# Design review: a minibinder for a DUF3592 protein

The target was a DUF3592 domain-containing protein from Gammaproteobacteria.

Target sequence: MLAIIFSSDAFAGYNANFDGKVKRVITYTYSTQILIEVENQPTSHPECTVFGLMVIDPDTPDNIRQLVLTRLMTAYATGEVVTIGYDNKGSCVNGRMKVFRVG

Starting binder sequence: NLLKKLMKLMKSKRFQRKLGQFFMDFMDSFSDFLKNLGKMAGSLSPEQIVQKFMRFMRNFMRDFIKFMMKQLAEN

The two are predicted to dock like this:
């Protein structure tokens, strides 16, 4: 029972949303992380410590990361306002807030 | 045994590449952390600055342990 409760990443998903235009999408030649900047993104968080850019988890399967990247690039190119889903209680990667949903 | 697994892992080119990626991502985050702290420094007490740094380091240590555990499990 208690071990299930402490597996929050497997069950948490996202629990908060904000809307904004995508301002930056950053990819790397030496890392699988994708970093984004979005209008109205949170500037404080109870657990995460690094603000300015949010992260698509580098451990996300490649095909899923590519789908999310494509969605982000389309939103950036069109100036579309998207809804970003994130965990406002945890789920940090290298101190950054993790993105669970785009669109 | 665990020692043999660790020694074999540390020699792996795949692991060395993954470790390099991990630390490069950490350096990106650390750079942004310092920039954020610099923007806020005038409005923070010394205790608040230390607390933010300690939280960042705790997050880093947790992420590094998680990274290492994943690498050992995959090899």
């Amino acid at each position: 029972m208690l071990a299930i409760i402490f597996s929050s990443d497997a069950f948490a998903g996202y629990n908060a949303n904000f809307d904004g235009k995508v301002k930056r999408v950053i990819t790397y030649t030496y890392s699988t992380q994708i970093l984004i900047e979005v209008e109205n993104q949170p500037t404080s968080h109870p657990e995460c410590t690094v603000f300015g850019l949010m992260v698509i988890d580098p451990d996300t399967p490649d095909n899923i990361r590519q789908l999310v990247l494509t969605r982000l690039m389309t939103a950036y190119a069109t100036g579309e306002v998207v809804t970003i889903g994130y965990d406002n209680k945890g789920s940090c990667v290298n101190g950054r807030m993790k993105v669970f949903r785009v669109g | 045994n665990l020692l043999k697994k660790l020694m074999k892992l540390m020699k792996s080119k795949r692991f060395q590449r993954k470790l390099g990626q991990f630390f490069m991502d950490f350096m990106d985050s650390f750079s942004d952390f310092l920039k954020n702290l610099g923007k806020m420094a005038g409005s923070l007490s010394p205790e608040q600055i230390v607390q933010k740094f300690m939280r960042f380091m705790r997050n880093f240590m947790r992420d590094f342990i998680k990274f290492m555990m994943k690498q050992l499990a995959e090899n």

All structures and binding outcomes here were computed, not measured.

## Helix 2 along the target loops

The first mutant combined D25H in helix 2 with D63T and K70Y in helix 3. In the starting template, D25 hydrogen-bonded to target S31 and Q33, D63 bonded to the backbone of target N94, and K70 formed a salt bridge with target D59. Predicted binding was greatly reduced. H25 and T63 kept those hydrogen bonds, but Y70 made no lasting contact, and binder D28 lost its bonds to target Y28 and Q33. Crowding by the histidine ring or the missing salt bridge may have been responsible.

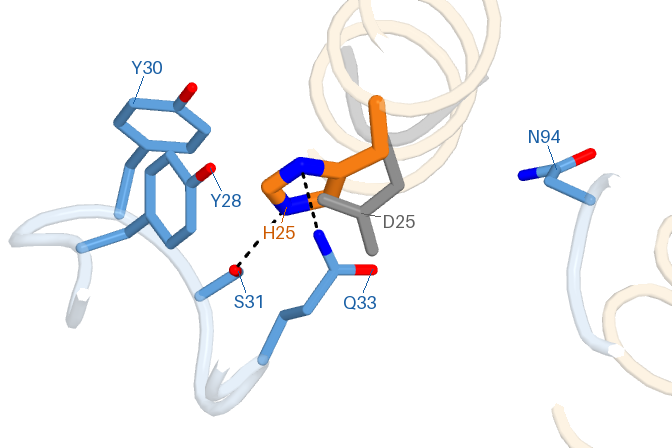
D25H beside target Y28, S31 and Q33, with the old side chain gray, the new one orange and target residues blue. In every panel, a dashed line is a polar contact in that particular model; the discussion ignores those that don't recur across predictions.

D25E and S29D were then made on the same template. Binder D25 met target S31 and Q33, while binder S29 lay against target V50 and N94, hydrogen-bonding to the N94 backbone and to target R96. The pair was predicted to be very harmful. The mutant could not be placed reliably on the target, so no contacts explain the result.

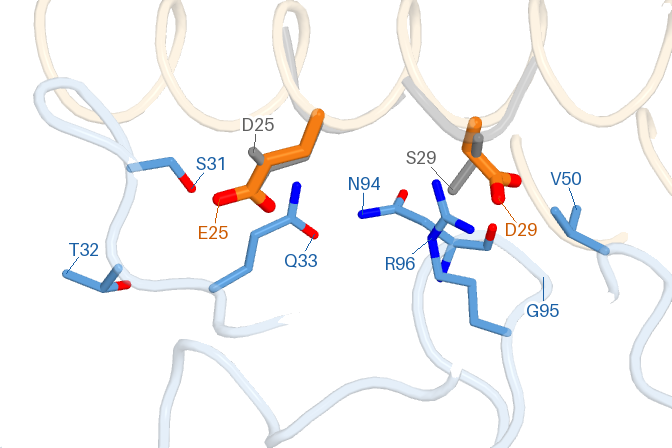
S29D and D25E overlaid on the template's pose, near target S31, Q33, N94 and R96.

Another mutant carried Q21S, F22T and S29Y. Binder Q21 had rested on target Y30 and S31, F22 had grazed target N94, and S29 had bonded to target N94 and R96. These mutations were predicted to impair binding severely. The binding geometry was again uncertain; a tyrosine may simply have been too large for the serine's place.

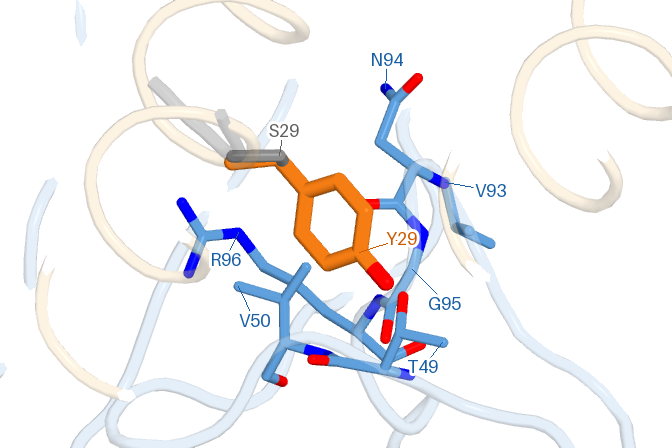
S29Y overlaid on the template's pose, among target V50, N94 and R96.

## Around target R96 and F51

F26M and D32R replaced a phenylalanine that only brushed target N94 and an aspartate that formed a salt bridge with target R96. The result was a poorer predicted binder. M26 settled against target N94 and R32 against target V50, but the new positive charge sat near target R24 and R96. Binder D28 also lost hydrogen bonds to target Q33 and R96. Turning attraction into repulsion was the likeliest cause.

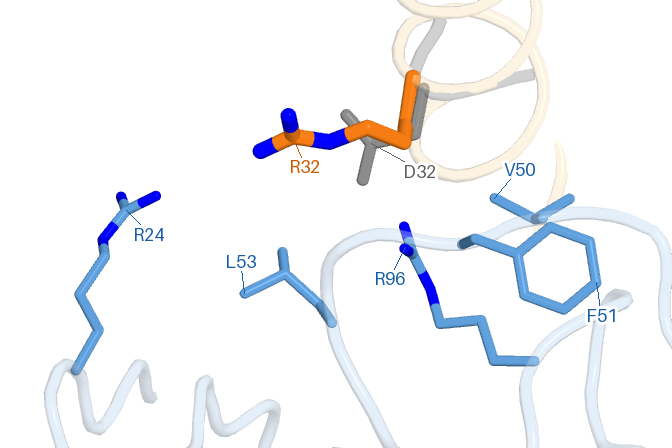
D32R with target R24, V50 and R96.

F26A was paired with N36E, further along helix 2. Binder F26 had little contact, whereas N36 leaned on target F51 and hydrogen-bonded to its backbone. Predicted binding was improved, and this mutant became the template. A26 stayed marginal, while E36 lay against target V50 and F51 and bonded to the backbone of target F51 and G52. Glutamate's reach and its ability to accept backbone hydrogen bonds probably suited this loop, although neither mutation was tested alone.

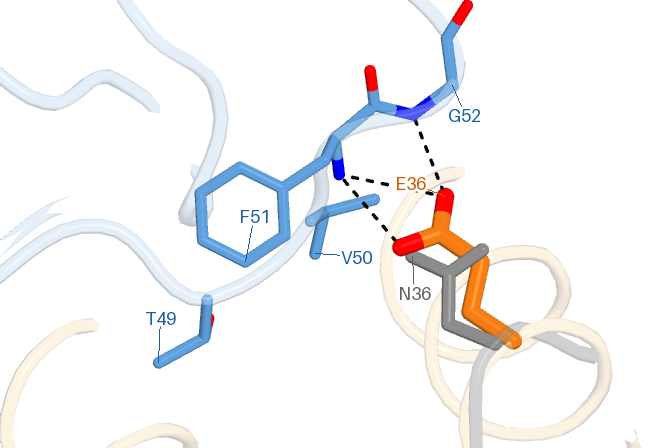
N36E beside target V50, F51 and G52.

## Around target T49 and V50

S29P and F33L altered the binder serine bonded to target N94 and R96 and the ring resting on target T49 and V50. Together they were predicted to diminish binding sharply. No dependable arrangement of the complex emerged. Proline lacks the backbone NH that a helix uses for hydrogen bonding and may have distorted helix 2, though losing the ring could also have mattered.

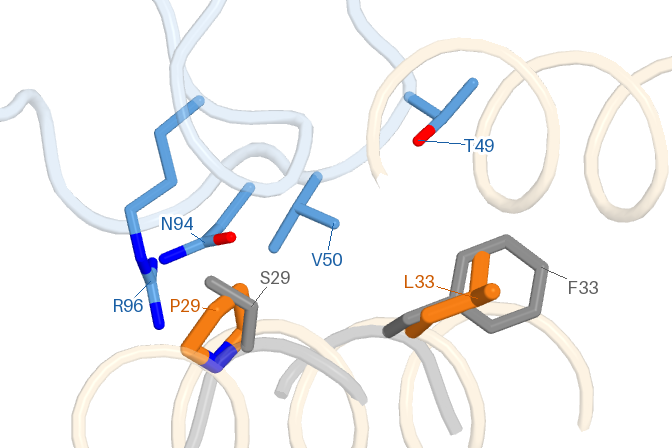
S29P and F33L overlaid on the template's pose, with target T49, V50, N94 and R96.

D25N came with F56T in helix 3. Binder D25 had bonded to target S31 and Q33, and F56 had covered target T49 and V50. This combination was predicted to be harmful. N25 preserved the aspartate's contacts, while T56 exchanged the ring's packing for a hydrogen bond to target T49, and binder S29 lost its bond to target R96. Either the lost charge at 25 or the lost bulk at 56 could account for the decline.

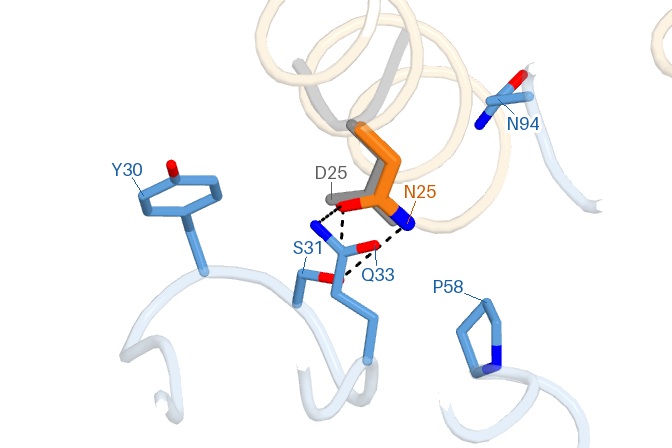
D25N beside target S31 and Q33.

F56H, made alone, replaced that same phenylalanine on target T49 and V50. It was predicted to boost binding and was carried forward. H56 both packed against target T49 and hydrogen-bonded to it. Nearby, binder N59 gained a bond to target T49 and contact with target G95, although binder S29 lost its bond to target R96. Histidine probably suited this spot by offering a flat ring and a polar group together, whereas threonine offered no ring.

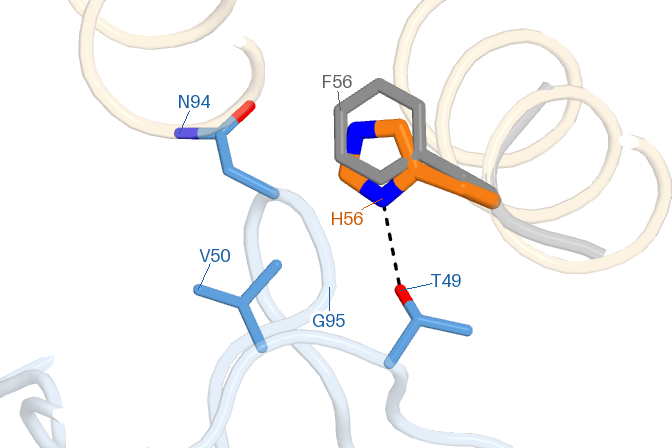
F56H with target T49, V50 and G95.

## Target Y28 and the N94 loop

A26V and D28N were introduced into the new template. Binder A26 scarcely reached target N94, while D28 hydrogen-bonded to target Y28 and formed a salt bridge with target R96. Predicted binding was essentially unchanged, and the template was retained. V26 remained peripheral, N28 hydrogen-bonded to both of the aspartate's partners, and binder S29 regained its bond to target R96. These neutral bonds may have offset the lost charge pairing.

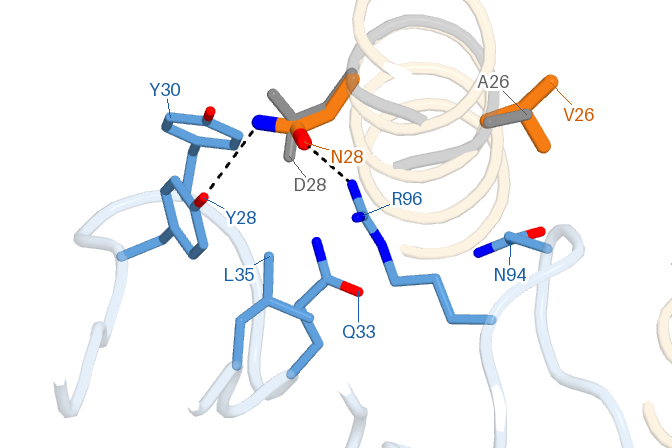
D28N and A26V with target Y28, N94 and R96.

The next mutant combined G20Q, S29A and D63T. Binder G20 had no persistent target contact, and S29 and D63 each hydrogen-bonded to the backbone of target N94. The set was predicted to improve binding, and all three mutations entered the template. Q20 stayed out of contact, A29 nestled against target N94 and R96, and T63 kept the backbone bond while adding packing against target V93 and N94. Binder R55 gained a bond to the backbone of target H45, while N59 lost its bond to target T49.

A snugger fit around the loop may have helped, as may the greater helix preference of glutamine and alanine. No single mutation could be credited, but the result suggested that D63T had not been the first mutant's main problem.

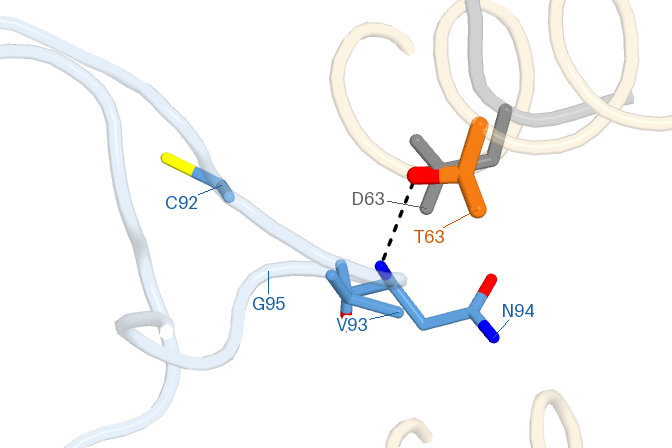
D63T beside target V93 and N94.

## The acidic side chains of helix 2

F22H, F33S and E36M were tried together. Binder F22 skimmed target N94, F33 sat on target T49 and V50, and E36 bonded to the backbone of target F51 and G52. Predicted binding was reduced. H22 remained marginal, S33 hardly reached target V50, and M36 lay against target V50 and F51 without hydrogen bonds. Several contacts elsewhere also shifted. Losing the aromatic cover, the backbone bonds or both was the probable cost.

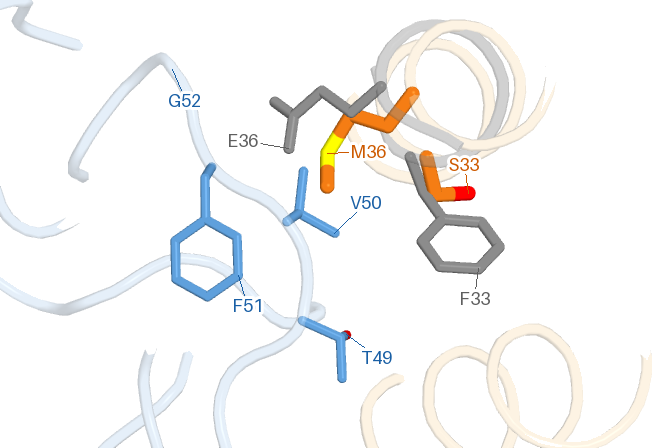
E36M and F33S with target T49, V50, F51 and G52.

D28E lengthened the binder acid that engaged target Y28 and R96. It was predicted to be harmless but offered no gain and was not kept. E28 hydrogen-bonded to target Y28 and Q33 and packed against the tyrosine, while its salt bridge disappeared, as did binder A29's contact with target R96. The position apparently could trade one polar partner for another.

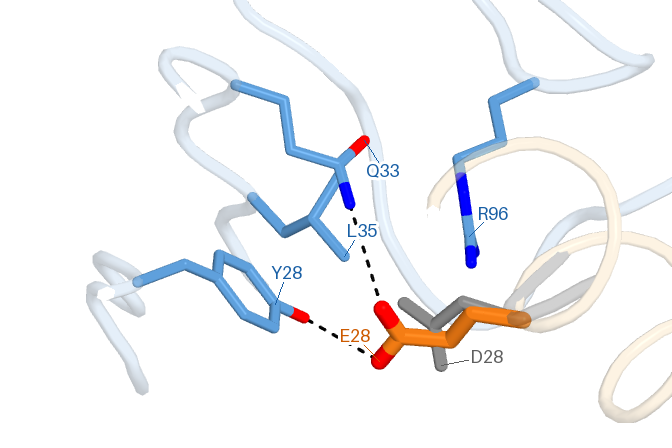
D28E among target Y28, Q33 and R96.

E36D shortened the acid bonded to the backbone of target F51 and G52, and H56F replaced the histidine bonded to target T49. This mutant was a far poorer predicted binder. D36 kept only the bond to target F51, and F56 touched target V50 instead of T49. Binder F33 also lost contact with target V50. Reversing F56H likely explained part of the drop, and aspartate's shorter reach may have added to it.

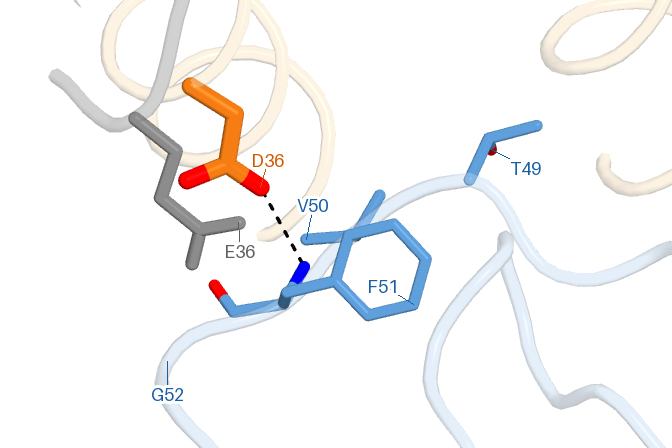
E36D beside target V50, F51 and G52.

## Helix 3 and the rim

N59I changed the binder asparagine that hydrogen-bonded to the backbone of target E47 and rested on target G95. This single mutation was predicted to impair binding. I59 packed against target E47 but made neither original interaction. A hydrocarbon side chain cannot hydrogen-bond to backbone, which probably made it a poor substitute for the amide.

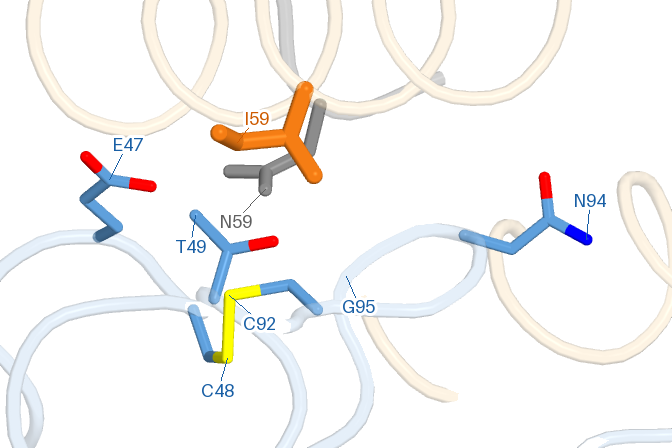
N59I with target E47, T49 and G95.

F22I and K70Y replaced a helix 2 ring that grazed target N94 and a helix 3 lysine that lay against target D59. They were predicted to diminish binding. I22 stayed peripheral, Y70 found no stable partner, and binder A29 and T63 lost contact with target R96 and V93, respectively. Both mutants containing K70Y fared poorly, suggesting that a positive charge suited the target aspartate, although the mutation was never isolated.

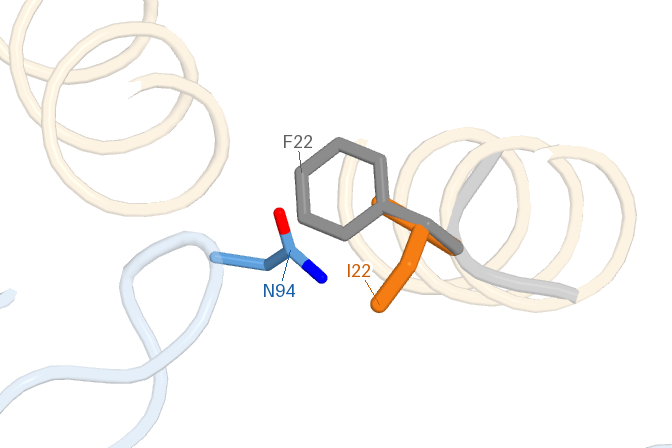
F22I near target N94.

## The surface between target Y28 and R96

D28W and D32Y exchanged both binder aspartates that formed salt bridges with target R96; D28 had also hydrogen-bonded to target Y28. The pair was predicted to be strongly harmful. W28 only brushed target Y30 and R96, while Y32 packed against target V50, L53 and R96. Binder E36 lost its contact with target V50 and its bond to the target F51 backbone. Aromatic bulk apparently could not replace the charge pairing, and may have disturbed neighboring contacts.

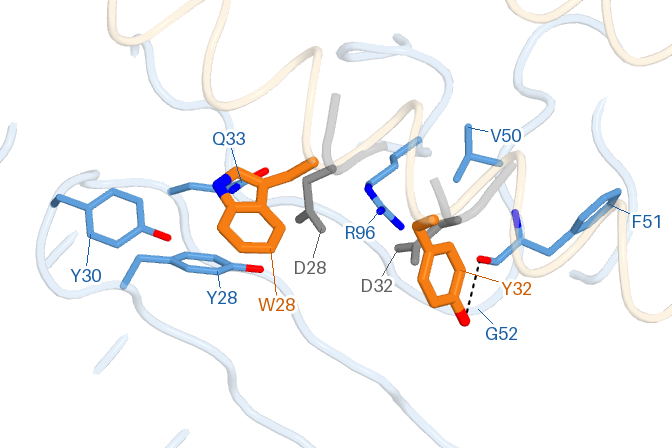
D32Y and D28W with target Y28, Y30, V50 and R96.

## The whole interface

The best design carried G20Q, F26A, S29A, N36E, F56H and D63T. It was a far better predicted binder than the starting design, with a confidently modelled interface.

Final binder sequence: NLLKKLMKLMKSKRFQRKLQQFFMDAMDAFSDFLKELGKMAGSLSPEQIVQKFMRHMRNFMRTFIKFMMKQLAEN

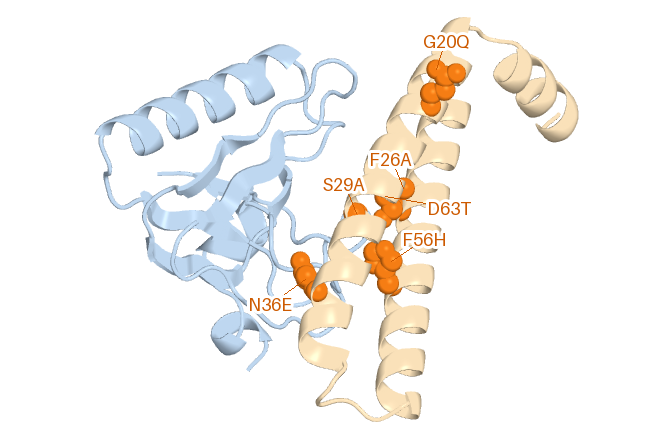
The final complex, with the target pale blue, the binder pale orange and side chains that differ from the start as orange spheres.

On binder helix 2, the predictions favored an acidic, hydrogen-bonding face: D25 toward target S31 and Q33, D32 toward target R96, and a glutamate at 36 to reach the backbone of target F51 and G52. Position 28 accepted aspartate, glutamate or asparagine. Position 29 appeared to need a small residue such as alanine, and 33 a ring over target T49 and V50. Binder Q21 and M24 rested on target Y30, though their individual contributions were untested.

On helix 3, the predictions favored side chains that both packed and hydrogen-bonded: H56 at target T49, N59 at target E47 and G95, and T63 at target V93 and N94. Single mutations supported only the first two. Binder R55 bonded to the backbone of target H45 and P46, and R62 formed a salt bridge with target E47, but neither was varied. Lysine appeared preferable to tyrosine at 70, beside target D59.

The predictions argued against isoleucine at 59 and, less directly because the mutations came in groups, against arginine at 32, aromatic bulk at 28 and 32, a large, acidic or helix-breaking residue at 29, and a shorter or nonpolar side chain at 36.